The target is an (S)-ureidoglycine aminohydrolase cupin domain-containing protein from Gammaproteobacteria, or possibly one domain of it.

Target sequence: MNIKQIEDVVSFSRSGVEPAHETVSHEKVLSGEYKSATWLHFSDEQRGFISGEWEAGACRESFASEQDEFCHILDGHVRLTDDQGNSVQYGPGESFVIPAGFSGVWENIGTVKKLFVIA

Its site is a set of strands and adjoining loops, and the binder is a nanobody.

Starting nanobody: EVQLVESGGGVVQPGGSLRLSCAASGFSLSDYSSYWYRQAAGIERELIASITRDGDTDYVDSVKGRFTISRDNSENTMYLQMNSLRAEDTGLYYCASGKNSWYLVRLGLGLYWGQGTLVTVSS

Predicted structure:
Amino acid sequence: MNIKQIEDVVSFSRSGVEPAHETVSHEKVLSGEYKSATWLHFSDEQRGFISGEWEAGACRESFASEQDEFCHILDGHVRLTDDQGNSVQYGPGESFVIPAGFSGVWENIGTVKKLFVIA
Amino acid sequence: EVQLVESGGGVVQPGGSLRLSCAASGFSLSDYSSYWYRQAAGIERELIASITRDGDTDYVDSVKGRFTISRDNSENTMYLQMNSLRAEDTGLYYCASGKNSWYLVRLGLGLYWGQGTLVTVSS
Repeated sequence: MNIKQIEDVVSFSRSGVEPAHETVSHEKVLSGEYKSATWLHFSDEQRGFISGEWEAGACRESFASEQDEFCHILDGHVRLTDDQGNSVQYGPGESFVIPAGFSGVWENIGTVKKLFVIA
Repeated sequence: EVQLVESGGGVVQPGGSLRLSCAASGFSLSDYSSYWYRQAAGIERELIASITRDGDTDYVDSVKGRFTISRDNSENTMYLQMNSLRAEDTGLYYCASGKNSWYLVRLGLGLYWGQGTLVTVSS
């Protein structure tokens, strides 16, 4: 195991990572076309640990999770709805984990920016 | 060491078939969703087929009904059966697998990748 130093610590705000941009339009998008930006700040290919930022405009998208995903909302509001129709909303400063096996709808109520970790 | 290795590419006539293989080592394909991408010259790499941990499959319209993704967990190998091949199917074919989320997968972010295998459809 290599000893890590301060220069190996990854800062999301100072890293200069350029986002990957997408105009999203496919059958699981329930709201019509939206734009997103994704910053993949850290990815450990050996362990599969992924973390970064995601920002997107207003949208509703049907999805299923196969991994546990930590989310922290930086800006905007999200509504999460499960397959039974039960909903919860999250706003700035809130954290939650979408567990593997969740299936439902992710909705950005306006523009949302969040941190994510998948491990 | 995590590794994905594609094989089975080659030259085939229009209307022909090929079966691509993707052998994984260092992790189990049964733990993740897995994907096939293709890249034609001068074009961005595109996702064409997926298979979930539970075995559910999905395809882009251009290959639906002609290509079949499958996985053999006992061999830790994934396959792409390609039938009724057309000239526009020519390209490099990559397998990928790993941890992701619904907004990462279309961009291919955070996946393990193979090196690619070339398919040429030519008369």

Numbering is sequential along each chain, with no antibody scheme. The target's strands carry hydrophobic L40, I50, W54, F63, W106, F116 and I118, alongside charged E22, E61, E69 and K114. Its loops contribute S25 to V29, E66 and Q67. All structures and changes in binding described here are predicted, not measured. Edits are always to the binder, and each design is built from and compared with the parent, the best design so far.

The first edit is R106Y, in CDR3, where the arginine forms a salt bridge with target E22 and lies against H26. The predicted effect is negative. Tyrosine keeps the contact with target H26 but cannot pair charges with E22, which is the likely cost.

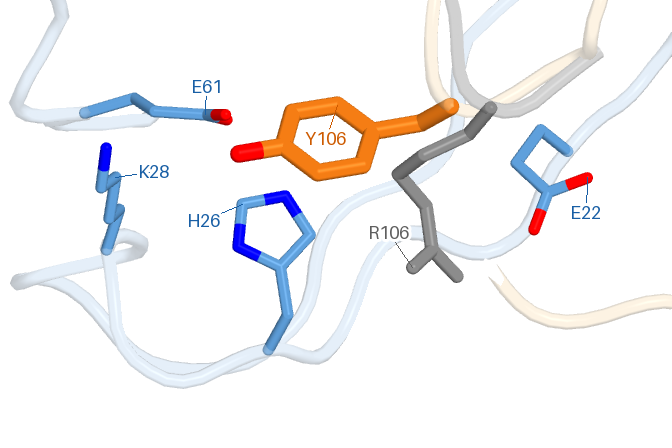
R106Y near target E22, H26, K28 and E61, with the old side chain gray, the new one orange and target residues blue. These views use one predicted model apiece and draw its polar contacts as dashes; the text goes by what most predictions agree on, which may be fewer bonds.

L104Y, R106A and G110S come together in CDR3. L104 rests on target F116, R106 pairs with target E22, and G110 grazes target L40, S43 and I50. The calculation strongly disfavors this design and finds no reliable pose. Crowding at 104 and the missing salt bridge are plausible causes, but cannot be separated.

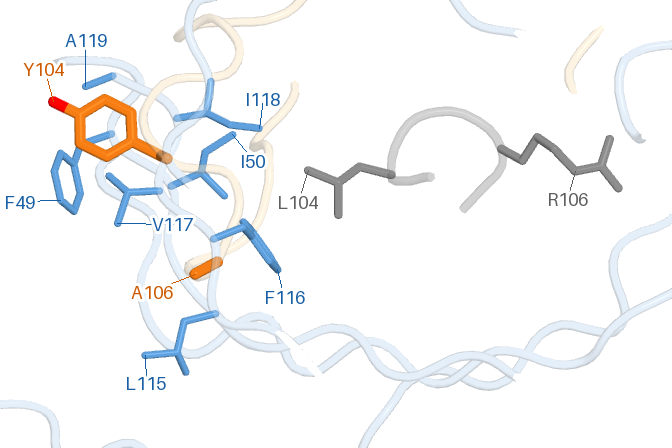
R106A and L104Y laid onto the parent's pose, with target I50, F116 and I118.

Y103L replaces a CDR3 tyrosine that sits against target W54 and F116 and hydrogen-bonds to E69 and K114. Predicted binding is essentially unchanged, and the parent stays. Leucine contacts target W54, F116 and I118, and in a shifted pose binder R53 and D56 gain salt bridges to target E66 and K28. These may offset the lost hydrogen bonds.

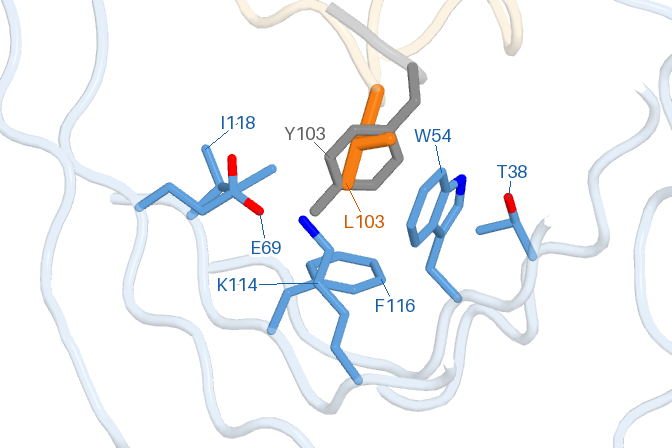
Y103L among target W54, E69, K114, F116 and I118.

L109Y changes a CDR3 leucine that touches target T38. It is predicted to strengthen binding greatly, and this design becomes the parent. Tyrosine lies on target L40, and the pose shifts so that binder D56 pairs with target K28 and binder D58 hydrogen-bonds to target H26, while binder R53 and K99 lose some contacts. The larger ring may seat the nanobody in a way that suits CDR2.

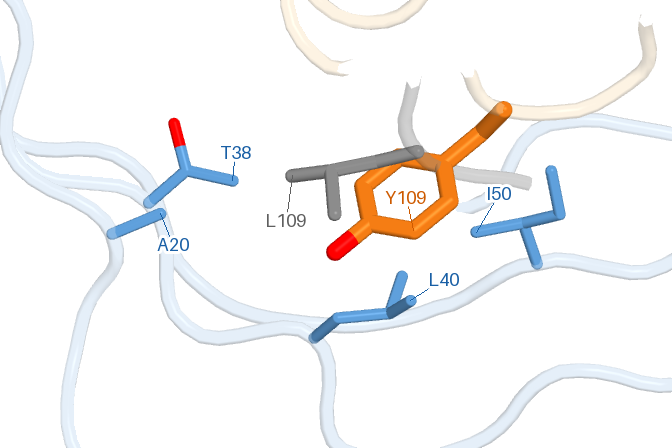
L109Y beside target A20, T38, L40 and I50.

Y59S is in CDR2, where the tyrosine makes a backbone-to-backbone hydrogen bond with target E27. The edit is expected to hurt considerably. Serine has no stable target contact, the pose moves, and binder D56 and D58 let go of target K28 and H26. Since serine has the same backbone, the ring probably helps by holding this segment in place.

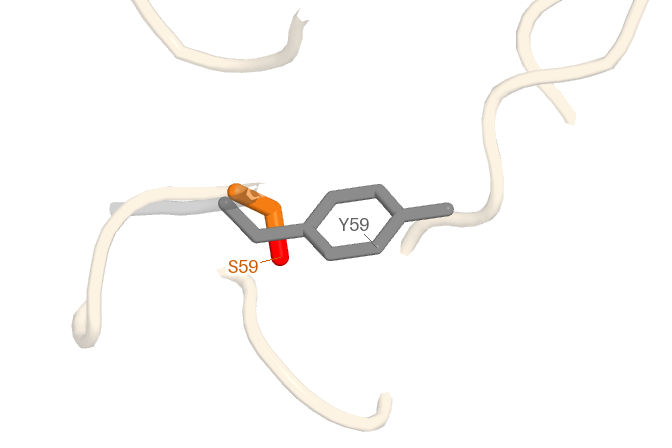
Y59S, with the old binder laid onto the new pose and no target residue close enough to draw.

Y103H swaps the ring that contacts target W54, E69, K114 and F116. The calculation disfavors it. Histidine still hydrogen-bonds to target E69 and K114, but packs less against E69, and the pose shifts away from the CDR2 contacts with target H26 and K28. The cost may lie in that movement.

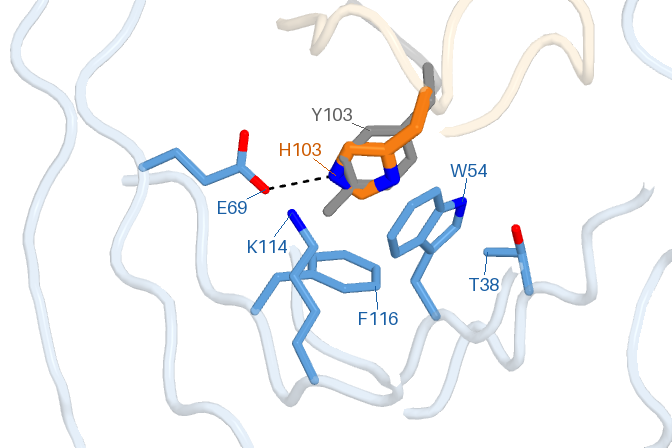
Y103H with target W54, E69, K114 and F116.

S101T adds a methyl group to a CDR3 serine that only brushes target Q67 and I118 in the parent. The predicted effect is positive, and the edit is carried forward. Threonine packs against target Q67, while binder K64 gains a salt bridge with target E27. Filling a small gap may account for the gain.

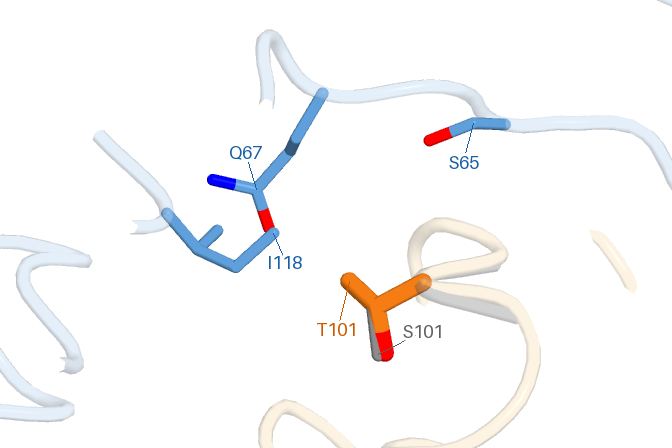
S101T next to target S65, Q67 and I118.

The next design combines T101S, W102R and Y109I. T101 touches target Q67 and Y109 touches target L40, while W102 lies against target F63 and W106 and hydrogen-bonds to E61. Binding is predicted to weaken sharply. Serine gives up the threonine's packing, and isoleucine contacts target L40 and E45. Arginine still reaches both aromatics but brings positive charge close to target K114, a plausible part of the penalty.

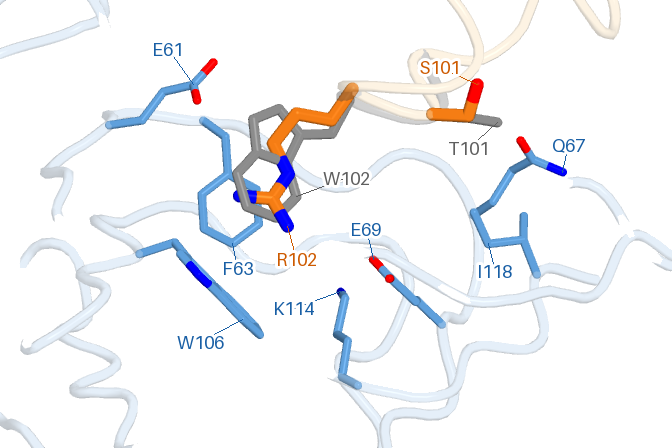
W102R and T101S among target E61, F63, Q67, W106 and K114.

T101H puts a ring where threonine meets target Q67. The predicted effect is about neutral, so threonine stays. Histidine hydrogen-bonds to target E69 and touches I118, but binder N100 and W102 lose hydrogen bonds to target E66 and E61, respectively. Gains and losses seem to cancel.

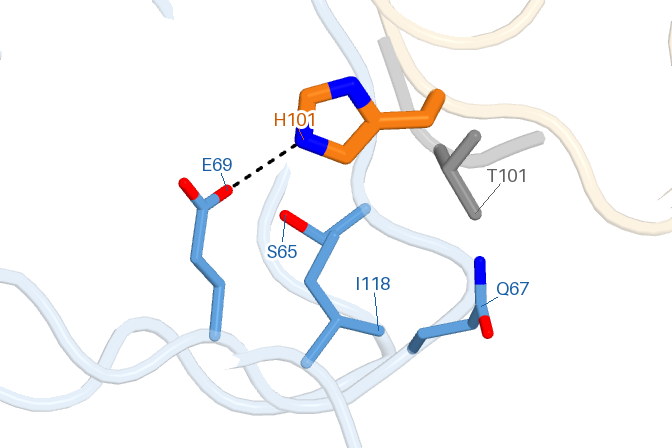
T101H near target Q67, E69 and I118.

N100S, Y103H and R106Y are made together in CDR3. N100 hydrogen-bonds to target A64 and E66, and Y103 to target E69 and K114. In this parent, R106 forms salt bridges with target E22 and E61 and contacts V24 and H26. The combination is favored by the calculation and becomes the parent.

S100 makes a backbone hydrogen bond to target Q67, and H103 keeps the tyrosine's hydrogen bonds. Y106 nestles among target V24, H26 and K28 and hydrogen-bonds to E61, while the backbone of binder L47 bonds to target H26. Y103H and R106Y are each disfavored alone on earlier parents, so context appears to matter. N100S is not isolated and cannot take the credit.

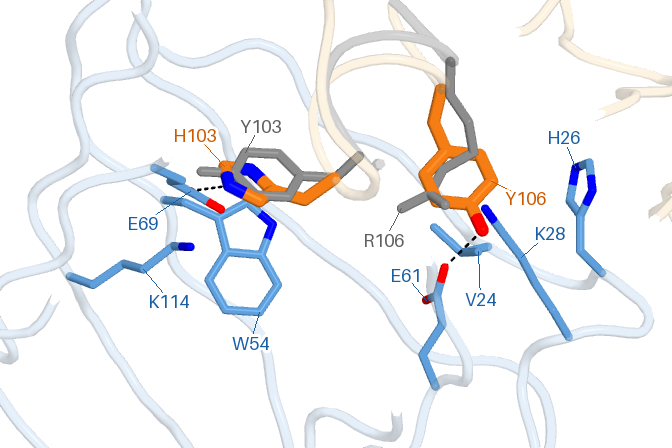
R106Y and Y103H with target V24, H26, K28, W54, E61, E69 and K114.

Y59G, W102Y and L107R span CDR2 and CDR3. Y59 bonds to the backbone of target E27, W102 sits among target W54, E61, F63 and W106, and L107 covers target A20, E22 and T38. The predicted effect is strongly negative, with no dependable pose. Glycine may loosen CDR2 and the other edits may spoil packing, though their shares are unknown.

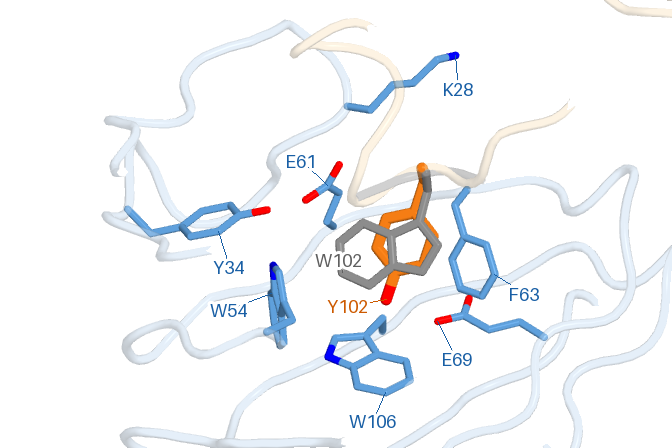
W102Y among target W54, E61, F63 and W106.

Another design carries S100N, W102R and Y106A. S100 bonds to target Q67, W102 occupies the target's aromatic cluster, and Y106 contacts target V24, H26, K28 and E61. The set is expected to hurt greatly, and the nanobody cannot be placed with confidence. Removing two well-packed rings is a likely reason.

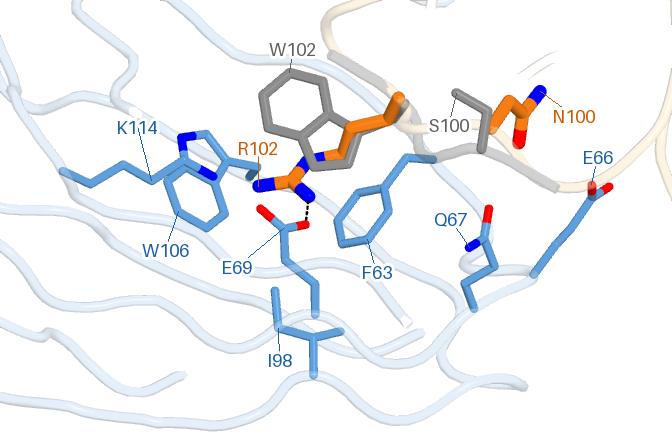
W102R and S100N near target F63, E66, Q67, W106 and K114.

T52L enlarges a CDR2 residue with no consistent target contact in the parent. It is strongly disfavored by the calculation. Leucine only skims target A64 and E66, while backbone hydrogen bonds vanish from binder S33 to target E66 and from binder L47 and V60 to target H26. The added bulk may disturb how the nanobody sits.

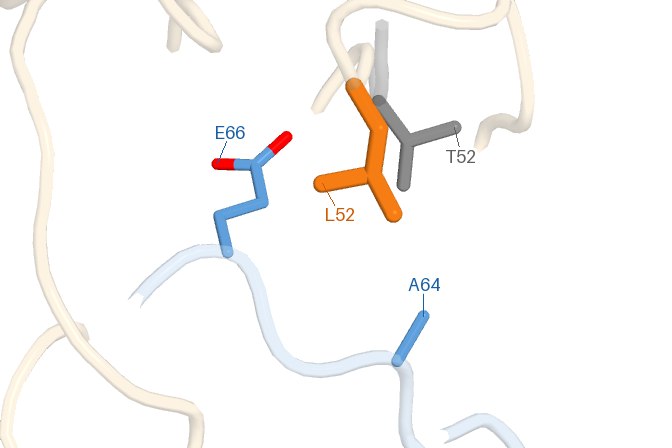
T52L beside target A64 and E66.

S33D, Y59K and L104T alter all three CDRs. S33 hydrogen-bonds to target E66, Y59 bonds to the backbone of target E27, and L104 lies on target I50 and F116. Much weaker binding is predicted, and no trustworthy pose emerges. An acid facing target E66, the missing ring at 59 and reduced hydrophobic cover could all contribute.

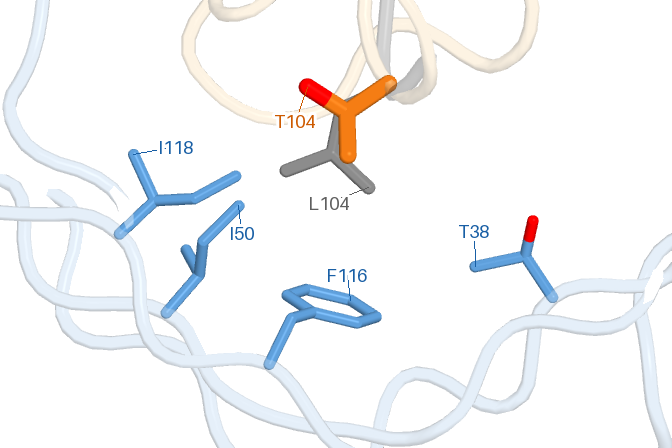
L104T with target T38, I50, F116 and I118.

S100Y, L104P and Y109K replace CDR3 residues that meet target Q67, the I50 and F116 pair, and L40, respectively. The calculation heavily disfavors the design and leaves its placement uncertain. Proline may distort the loop, and lysine may suit target L40 poorly, but no single edit can be blamed.

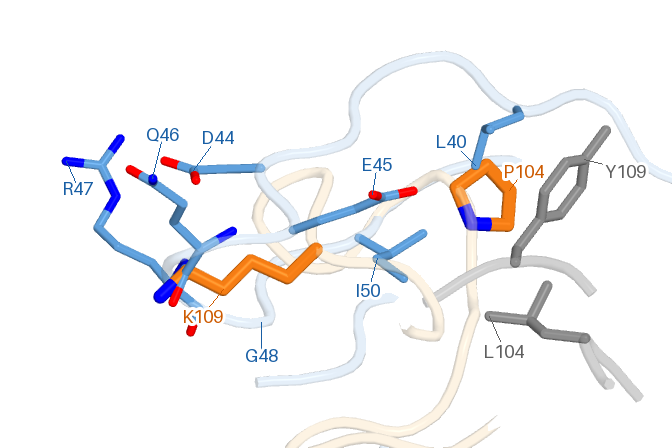
L104P and Y109K laid onto the parent's pose, near target L40, E45 and I50.

D58Q changes a CDR2 aspartate that hydrogen-bonds to target H26 and the backbone of E27 and K28, while lying near E27's negative charge. The edit is predicted to weaken binding. Glutamine only rests against target K28, and binder L47, Y59 and V60 lose backbone bonds to the same loop. The short carboxylate's hydrogen bonds seem to outweigh the repulsion.

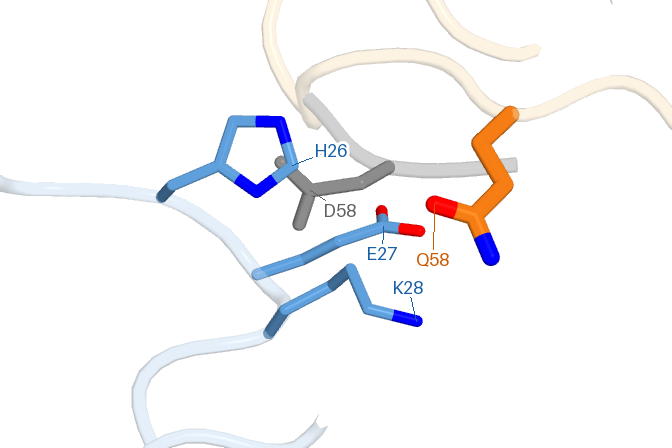
D58Q facing target H26, E27 and K28.

Y106I replaces the ring that contacts target V24, H26, K28 and E61. The predicted effect is large and negative. Isoleucine reaches only target V24, and binder L47 and D58 lose contacts with target H26 and K28. It probably lacks the reach and the polar tip needed to link that loop with target E61.

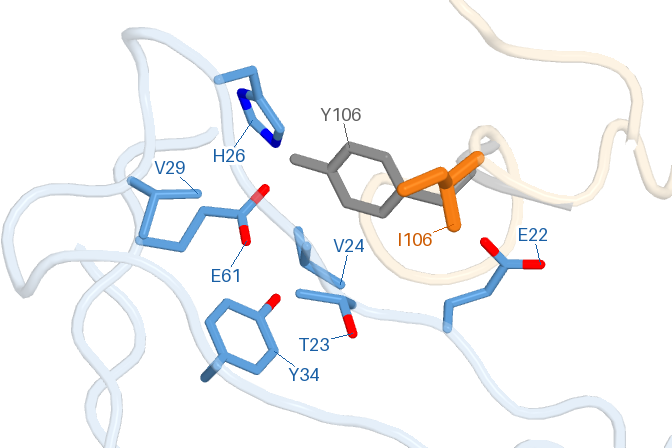
Y106I near target E22, V24, H26 and E61.

The best design overall carries N100S, S101T, Y103H, R106Y and L109Y. It is strongly favored over the start by the calculation, and its interface is modelled with confidence.

Final nanobody: EVQLVESGGGVVQPGGSLRLSCAASGFSLSDYSSYWYRQAAGIERELIASITRDGDTDYVDSVKGRFTISRDNSENTMYLQMNSLRAEDTGLYYCASGKSTWHLVYLGYGLYWGQGTLVTVSS

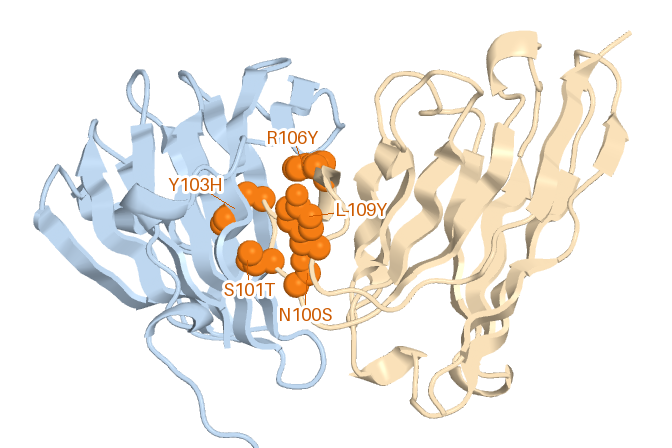
The whole final complex, with the target pale blue, the binder pale orange and side chains that differ from the start as orange spheres.

The predictions favor a CDR3 that covers the target's hydrophobic strands: binder W102 against target W54, F63 and W106, binder L104 on target I50 and F116, and binder L107 near target T38. Edits at these three positions come only in combinations, so the clearest single gain belongs to tyrosine at 109, over target L40. Position 101 does better with threonine than serine and tolerates histidine. Positions 103 and 106 depend on context. The former accepts leucine or a ring that bonds to target E69 and K114, while the latter suits a long side chain with a polar tip, arginine or tyrosine.

Outside CDR3, the predictions favor binder D58 and Y59 along the target's H26 to K28 loop, a small threonine at 52 and, less certainly, serine at 33 facing target E66. They argue against leucine's bulk at 52, glutamine at 58, losing the ring at 59 and short aliphatic residues at 106. More tentatively, they also argue against positive charge near target K114 and negative charge near target E66.